# Substitutions in a minibinder against a DUF2442 protein

The target was a DUF2442 domain-containing protein from Lachnospiraceae.

Target sequence: MFHTIKSIKPLNDYILLATFTDNTVKIYDVKPLFTTIDAFKSLQHTPGLFEQVKVDVGGYGISWNDYLDLSCDDIREKVIIQDKEKIFKYA

Starting binder sequence: GMKEFLENVAKTLPKKAREKYEKLLKKMPNLEETILYLFLTEKGEATIILTDKEGNADNVEVLEFEMTPEEYKKFLKDFLKVAEEYEASQ

In silico complex, binder last:
């Protein structure tokens, strides 16, 4: 069953908390995109832009502006990559 | 177990974050089935996310705080010790 994005919450350090229509959450780290996709560097260089993220109509993706977006599939399938930050998970 | 770990993590936090964190623990439906995520930056920013194992959006709590360099050094040392003991007990 396919679920779209219901809400998106920007957190510190370019972390996103995505809630899907089945009421589950995914934690997504945008920072790896800064080195793989040049356009995403604007999130670092434009103050306040990261926090302006919104869910696209229909929930099939999220957008910061006309030039920067991520799909549901991008968010659902991304692996957390540790670069200059420490990411810890305990269960 | 996980409840004891989460309670021990509280002791590693700067005072300003500890009270908030403990309130968030009370909101979680079952501490033994809770997942803790911690994100740290080199600037001393910290994000703690608490979720259940199912990823239910109703059971997610977020705490964000900032630390001075001295607070960060102490926190990281204390946190890693608590986490190491938890992992060793698993």
């Amino acid at each position: 069953m396919f679920h779209t994005i219901k809400s998106i919450k920007p957190l510190n350090d370019y972390i996103l908390l995505a809630t899907f229509t089945d009421n589950t959450v995914k934690i997504y780290d945008v920072k790896p995109l800064f080195t793989t996709i040049d356009a995403f560097k604007s999130l670092q260089h434009t103050p306040g832009l990261f926090e302006q993220v919104k869910v696209d109509v229909g929930g099939y993706g999220i957008s910061w502006n006309d030039y920067l977006d991520l799909s549901c599939d991008d968010i659902r399938e991304k692996v957390i990559i540790q670069d200059k930050e420490k990411i810890f998970k305990y269960a | 177990g996980m409840k004891e770990f989460l309670e021990n993590v509280a002791k590693t936090l700067p005072k300003k974050a500890r009270e908030k964190y403990e309130k968030l623990l009370k909101k979680m439906p079952n501490l033994e089935e809770t997942i803790l995520y911690l994100f740290l930056t080199e600037k001393g920013e910290a994000t703690i996310i608490l979720t259940d194992k199912e990823g239910n959006a109703d059971n997610v709590e977020v705490l964000e705080f900032e630390m001075t360099p001295e607070e960060y050094k102490k926190f990281l040392k204390d946190f890693l010790k608590v986490a190491e003991e938890y992992e060793a007990s698993q």

All structures and effects on binding described here were computed, not measured.

## 1. L36F

Leu36, in the binder's first strand, made a backbone hydrogen bond with target Tyr90. With phenylalanine there, predicted affinity was about the same, and the starting design remained the parent sequence. Phe36 kept the bond and added packing against Tyr90. A main-chain bond does not need a particular side chain, and the extra ring contact apparently added little.

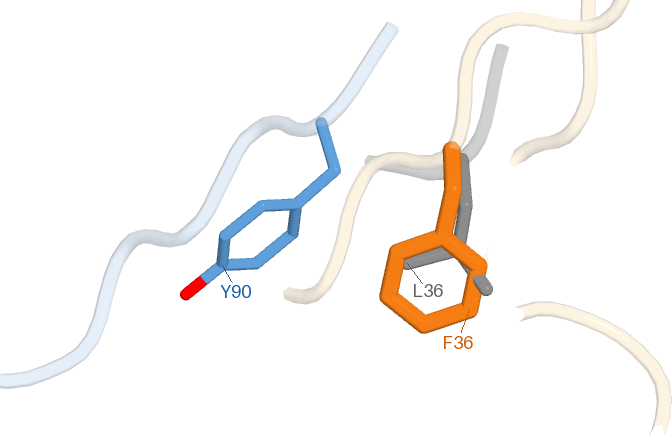
L36F beside target Tyr90, with the old side chain in gray, the new one in orange and the target in blue. In every panel, a dashed line is a polar contact in that particular model; a bond that most other predictions lack is treated as absent in the text.

## 2. L36W+F39D+Y86L

Binder Leu36 bonded to the backbone of target Tyr90, while binder Phe39 lay against target Ile15, Ile27 and Ile87. Tyr86, in the binder's third helix, touched target Tyr90 and hydrogen-bonded to the backbone of target Ala91.

This mutant was a far poorer predicted binder and could not be placed reliably on the target. Putting a charged aspartate among three isoleucines was a plausible cause, although the other two substitutions may have contributed.

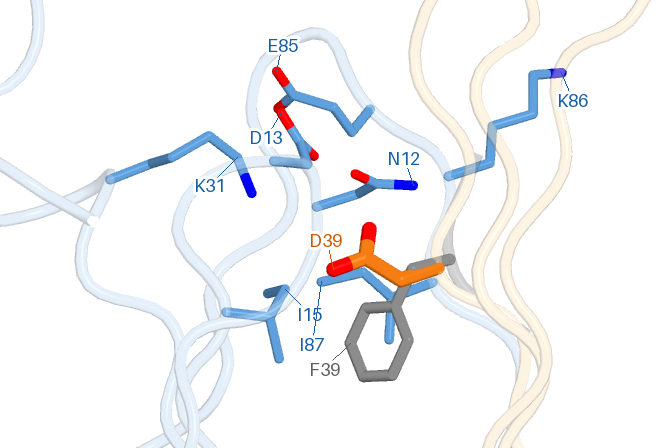
F39D laid onto the parent's pose, with target Asn12, Asp13, Ile15 and Ile87 among the residues drawn.

## 3. E87L

Glu87, in the binder's third helix, rested against target Tyr90. Leucine was predicted to be harmless but no improvement, so it was not kept. Leu87 still touched Tyr90, while binder Tyr86 lost its packing on that ring. The glutamate's charge seemed dispensable.

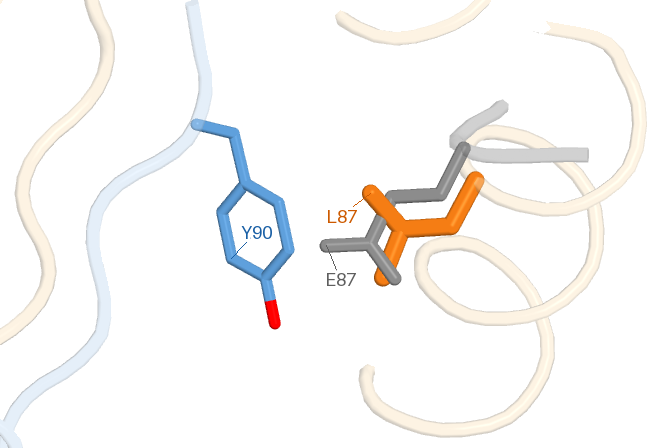
E87L next to target Tyr90.

## 4. G55M

Gly55, in a binder loop, formed a backbone hydrogen bond with target Val25. Methionine was predicted to boost binding greatly, and this mutant became the parent sequence.

Met55 preserved the bond and packed against target Val25 and Ile27. Elsewhere, binder Leu40 stopped packing against target Lys86. The likely source of the gain was that a flexible, nonpolar side chain could cover hydrophobic strand residues that glycine had no means of reaching.

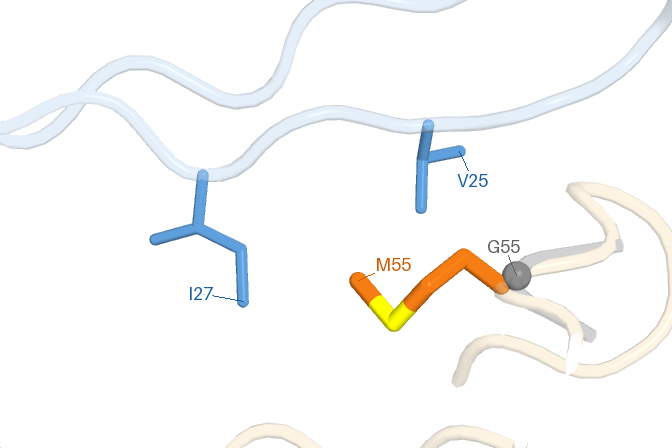
G55M with target Val25 and Ile27.

## 5. T47R+D58Q+Y86F

Thr47, in the binder's second strand, only grazed target Leu11 and Asn12. Binder loop residue Asp58 hydrogen-bonded to target Asn23, and binder Tyr86 contacted target Tyr90 and the Ala91 backbone.

The combination scored far below the parent sequence and yielded no trustworthy model of the complex. Arginine may have crowded the interface, glutamine may have disturbed the Asn23 bond, and phenylalanine lacked tyrosine's hydrogen-bonding hydroxyl. These effects could not be separated.

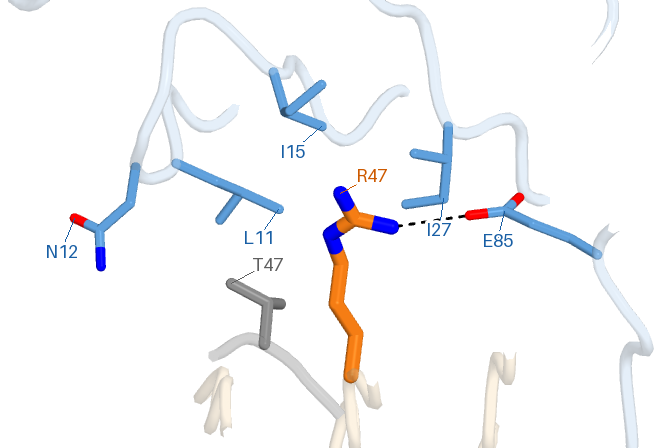
T47R with target Leu11, Asn12, Ile15, Ile27 and Glu85.

## 6. E45Y+A57H+E87I

Glu45, in the binder's second strand, made marginal contact with target Asn12. Binder Ala57 sat against target Asn23 and shared a backbone hydrogen bond with it, while binder Glu87 touched target Tyr90. Predicted affinity was much lower for the triple mutant.

Binder Tyr45 reached target Asp13 and Ile87 stayed on Tyr90, but His57 had no stable target contact. Other contacts shifted too, with binder Phe39 leaving target Ile87 for Ile81 and Glu85. Histidine may have been too bulky for the loop's close approach to Asn23, though it was not tested alone.

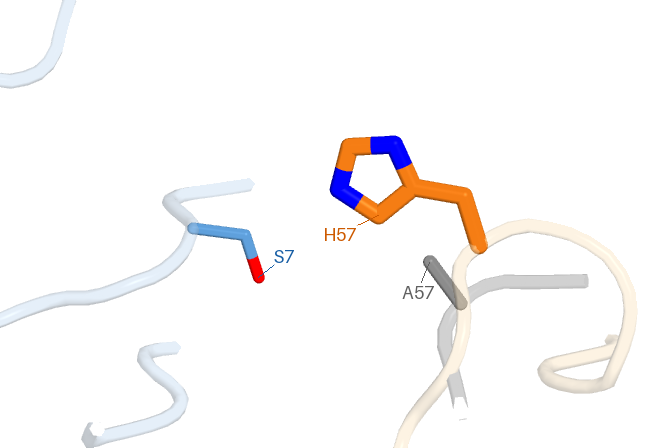
A57H with target Ser7, the old binder laid onto the new pose.

## 7. E87L

Binder Glu87, which leaned on target Tyr90, was again replaced by leucine, now with Met55 present. The mutant scored level with the parent sequence and was set aside. Leu87 retained the Tyr90 contact, binder Tyr86 lost it, and binder Leu40 regained its packing on target Lys86. Either side chain appeared adequate beside the ring.

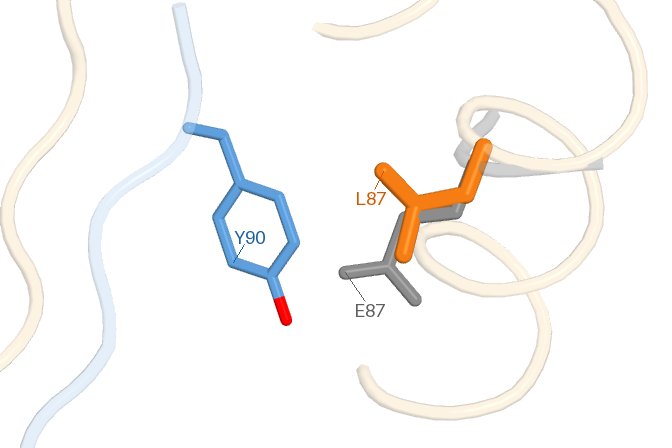
E87L and the side chain of target Tyr90.

## 8. F39L

Phe39, in the binder's first strand, contacted target Ile15, Ile27 and Ile87. Changing it to leucine was predicted to diminish binding sharply. Leu39 still touched Ile15 and Ile87 but no longer reached Ile27. Hydrophobicity alone therefore seemed insufficient, and the larger, flat ring was probably needed to span this patch.

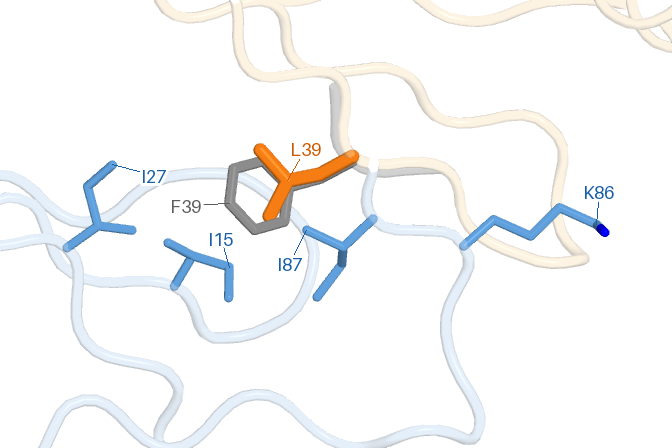
F39L with target Ile15, Ile27, Lys86 and Ile87.

## 9. L36F+Y37F+L80K

In the binder's first strand, Leu36 paired with the backbone of target Tyr90, and Tyr37 lay against target Ile27 and Lys89. Leu80, in the binder's third helix, touched target Phe88. This mutant was a better predicted binder, and all three substitutions joined G55M in the parent sequence.

Phe36 and Phe37 kept their predecessors' contacts, whereas Lys80 had no consistent partner. Binder Glu87 gained a hydrogen bond to Tyr90, binder Phe79 lost contact with that ring, and binder Leu40 packed on target Lys86 again. Removing a hydroxyl near the nonpolar Ile27 might have helped, but no single substitution could be credited.

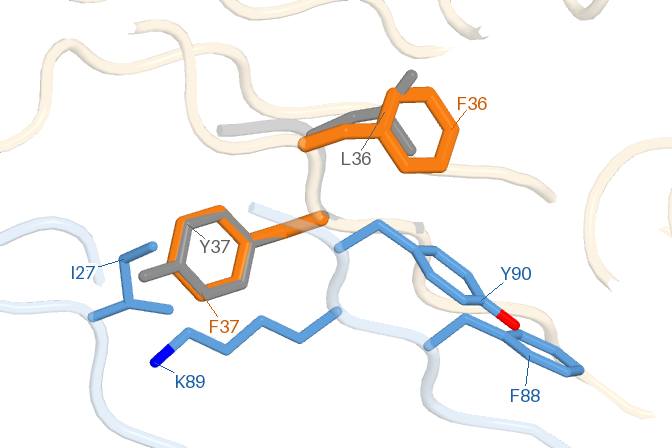
Y37F and L36F with target Ile27, Phe88, Lys89 and Tyr90.

## 10. F37L

Binder Phe37 packed against target Ile27 and Lys89. Leucine in its place was predicted to be harmful. Leu37 held both contacts and added target Ile80, and binder Val60 gained target Leu17. However, binder Ile35, Leu40 and Ile49 lost packing on target Ala91, Lys86 and Leu11, respectively. An aromatic ring may have seated the surrounding strands better.

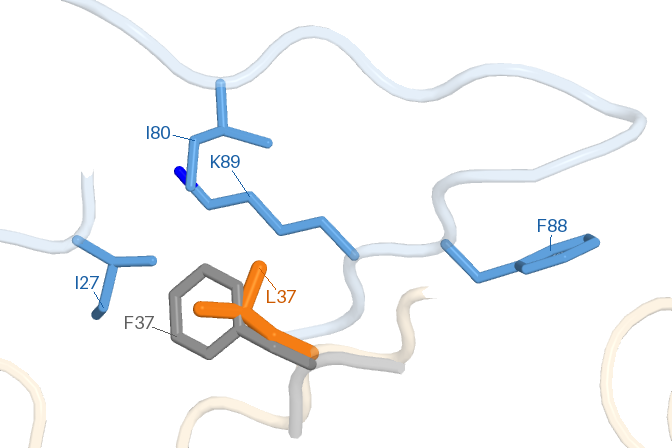
F37L with target Ile27, Ile80, Phe88 and Lys89.

## 11. F36H+L40K+V60A

Binder Phe36 and Leu40 made backbone hydrogen bonds with target Tyr90 and Lys86, respectively, and Leu40 also packed on that lysine. Val60, in the binder's third strand, touched target Val25.

Predicted affinity fell steeply, and no dependable binding pose emerged. Lys40 could have been repelled by target Lys86, while alanine and histidine offered less hydrophobic surface than the residues they replaced. Any of the three could have been responsible.

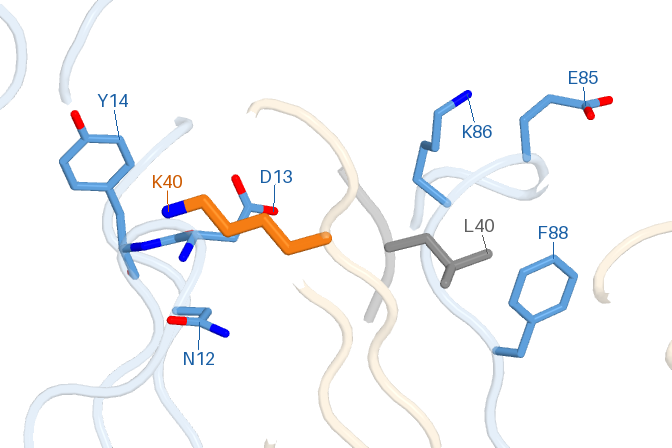
L40K laid onto the parent's pose, with target residues including Asp13, Glu85, Lys86 and Phe88.

## 12. F36L

Binder Phe36, bonded to the backbone of target Tyr90, was returned to leucine. Predicted binding was essentially unchanged, so Phe36 stayed. The backbone bond survived, although binder Phe79 moved from target Phe88 to Tyr90, binder Glu87 lost its hydrogen bond and binder Leu40 lost its packing. This reversion suggested that the gain in mutant 9 came from Y37F, L80K or both.

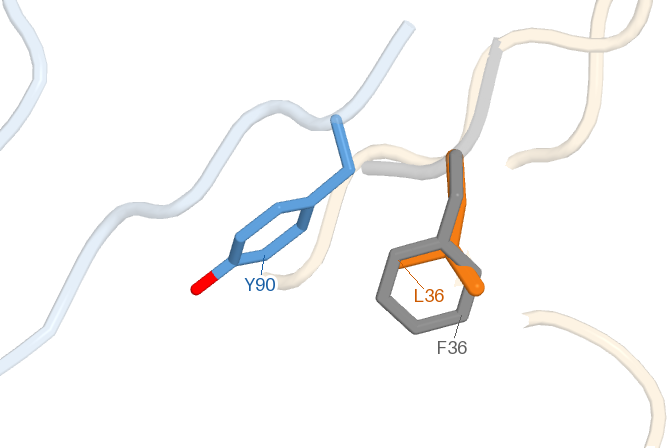
F36L beside target Tyr90.

## 13. E87Q

Binder Glu87 now both touched and hydrogen-bonded to target Tyr90. The glutamine mutant was an equally good predicted binder and was not adopted. Gln87 kept the packing without the hydrogen bond, and binder Phe79 picked up a Tyr90 contact. The bond was probably worth little, or the new packing offset its loss.

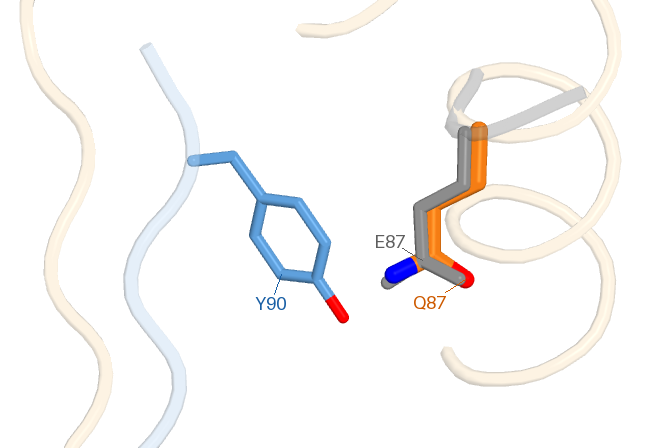
E87Q alongside target Tyr90.

## 14. A57G

Binder loop residue Ala57 held target Asn23 through packing and a backbone hydrogen bond. With glycine there, the design scored far below the parent sequence, and its position on the target became uncertain. Only a methyl group had been removed. That group presumably supplied close packing and restrained the loop, keeping the backbone lined up with the target strand.

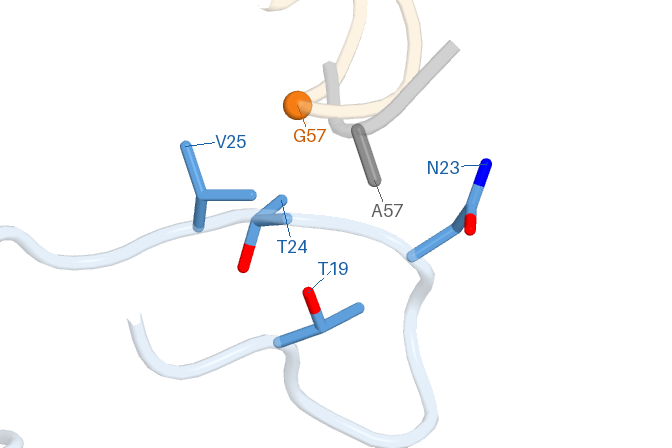
A57G laid onto the parent's pose, with target Thr19, Asn23, Thr24 and Val25.

## 15. T41S

Thr41, in the binder's first strand, touched Asp13 in a target loop. Serine was predicted to be helpful and was carried into the parent sequence.

Ser41 still touched Asp13, and three contacts appeared elsewhere: binder Phe39 with target Ile80, binder Glu45 with target Asn12, and binder Phe79 with target Tyr90. Dropping threonine's methyl group while keeping its hydroxyl may have let the binder settle more closely against this polar loop.

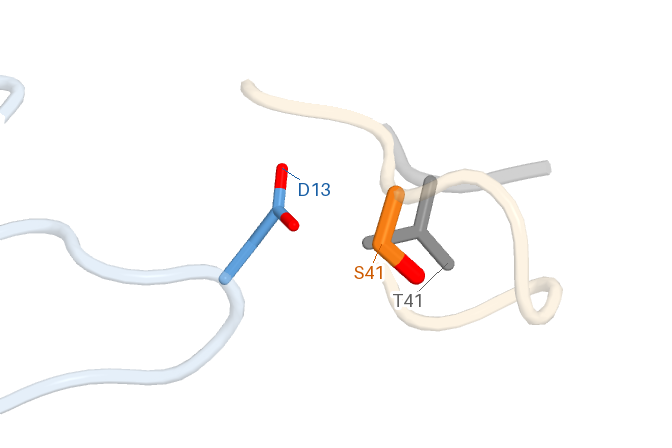
T41S next to target Asp13.

## 16. L38N

Leu38, in the binder's first strand, lay against target Phe88 and hydrogen-bonded to its backbone. Asparagine left predicted affinity about where it was, and the parent sequence was retained. Asn38 maintained both interactions. Binder Leu40 also reached Phe88 and binder Lys80 bonded to the backbone of target Lys84, while binder Phe79 lost target Tyr90. The main-chain pairing seemed to matter more here than hydrophobicity.

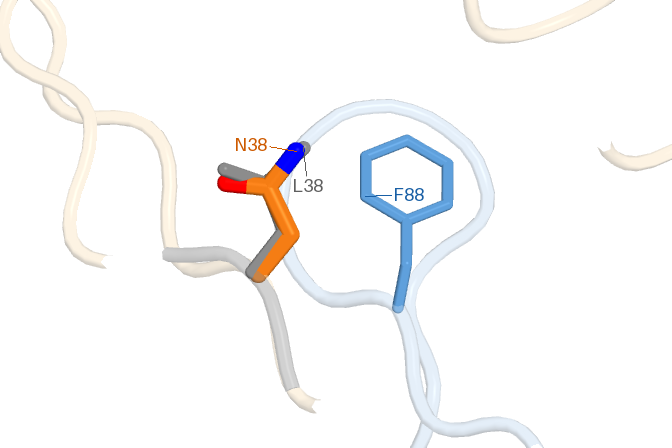
L38N beside target Phe88.

## 17. L40M

Binder Leu40 met target Lys86 through both packing and a backbone hydrogen bond. Methionine was predicted to be neutral and was not carried forward. Met40 kept only the bond, suggesting that side-chain packing on this lysine contributed little.

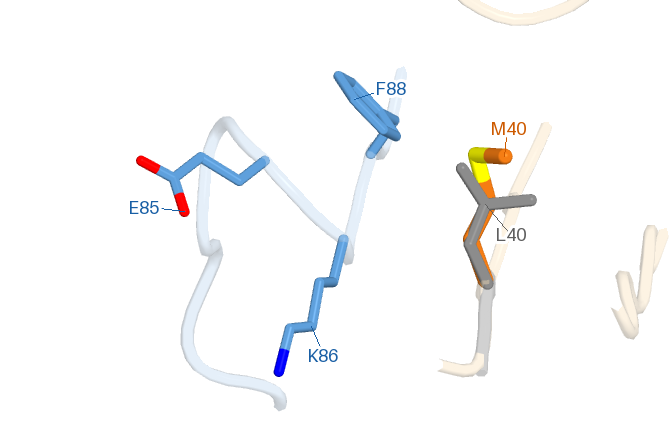
L40M with target Glu85, Lys86 and Phe88.

## 18. E64D+Y86E+E87Y

Glu64, in the binder's third strand, touched target Leu11 and Asn12 and hydrogen-bonded to both the side chain and backbone of Asn12. Binder Tyr86 and Glu87 packed on target Tyr90, bonding to the Ala91 backbone and to Tyr90, respectively. Together, the substitutions were predicted to be very harmful.

Asp64 kept only its packing on Asn12, Glu86 scarcely reached Tyr90, and Tyr87 stayed against that ring while binder Phe79 lost it. Aspartate was probably too short for the Asn12 bonds, and glutamate a poor stand-in for Tyr86, but their separate costs remained unknown.

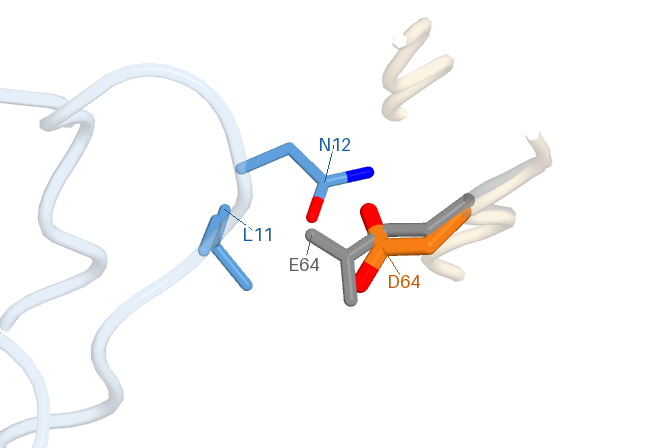
E64D with target Leu11 and Asn12.

## The final design and what the target wants

The best design was mutant 15, carrying L36F+Y37F+T41S+G55M+L80K. It was a far better predicted binder than the starting design, with a confidently modelled interface.

Final sequence: GMKEFLENVAKTLPKKAREKYEKLLKKMPNLEETIFFLFLSEKGEATIILTDKEMNADNVEVLEFEMTPEEYKKFLKDFKKVAEEYEASQ

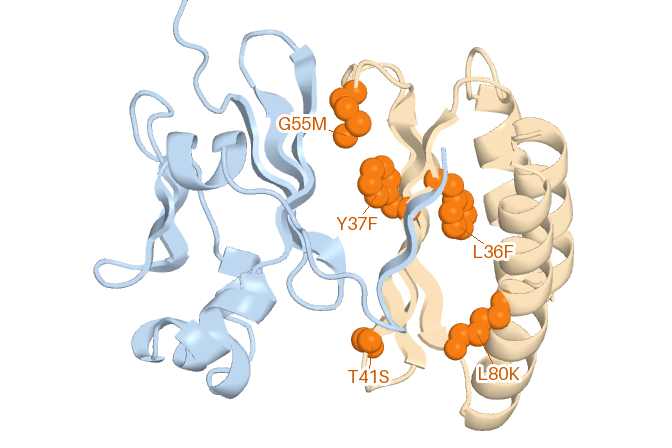
The whole final complex, with the target in pale blue, the binder in pale orange and the side chains that differ from the start as orange spheres.

The predictions favored a binder strand whose positions 36, 38 and 40 paired with the backbone of target Tyr90, Phe88 and Lys86. These positions tolerated the single substitutions tried, while those between them were more demanding. Phenylalanine was preferred over leucine at 37, against target Ile27 and Lys89, and especially at 39, among the target's isoleucines. At 41, a small serine suited target Asp13.

In the binder loop, the predictions favored methionine at 55, over target Val25, and alanine at 57, against target Asn23. Glycine was much poorer at both. The best design also kept Glu64 bonded to target Asn12 and Tyr86 against target Tyr90, and its Lys80 formed a salt bridge with target Glu85, though none of these positions was varied alone. Binder position 87 accepted glutamate, glutamine or leucine.

Besides leucine at 37 or 39 and glycine in the loop, the predictions argued against a charge at binder position 39 or 40, bulk at 57, a shorter side chain at 64 and replacement of Tyr86. Those last warnings were less certain, because each came from mutants with several substitutions.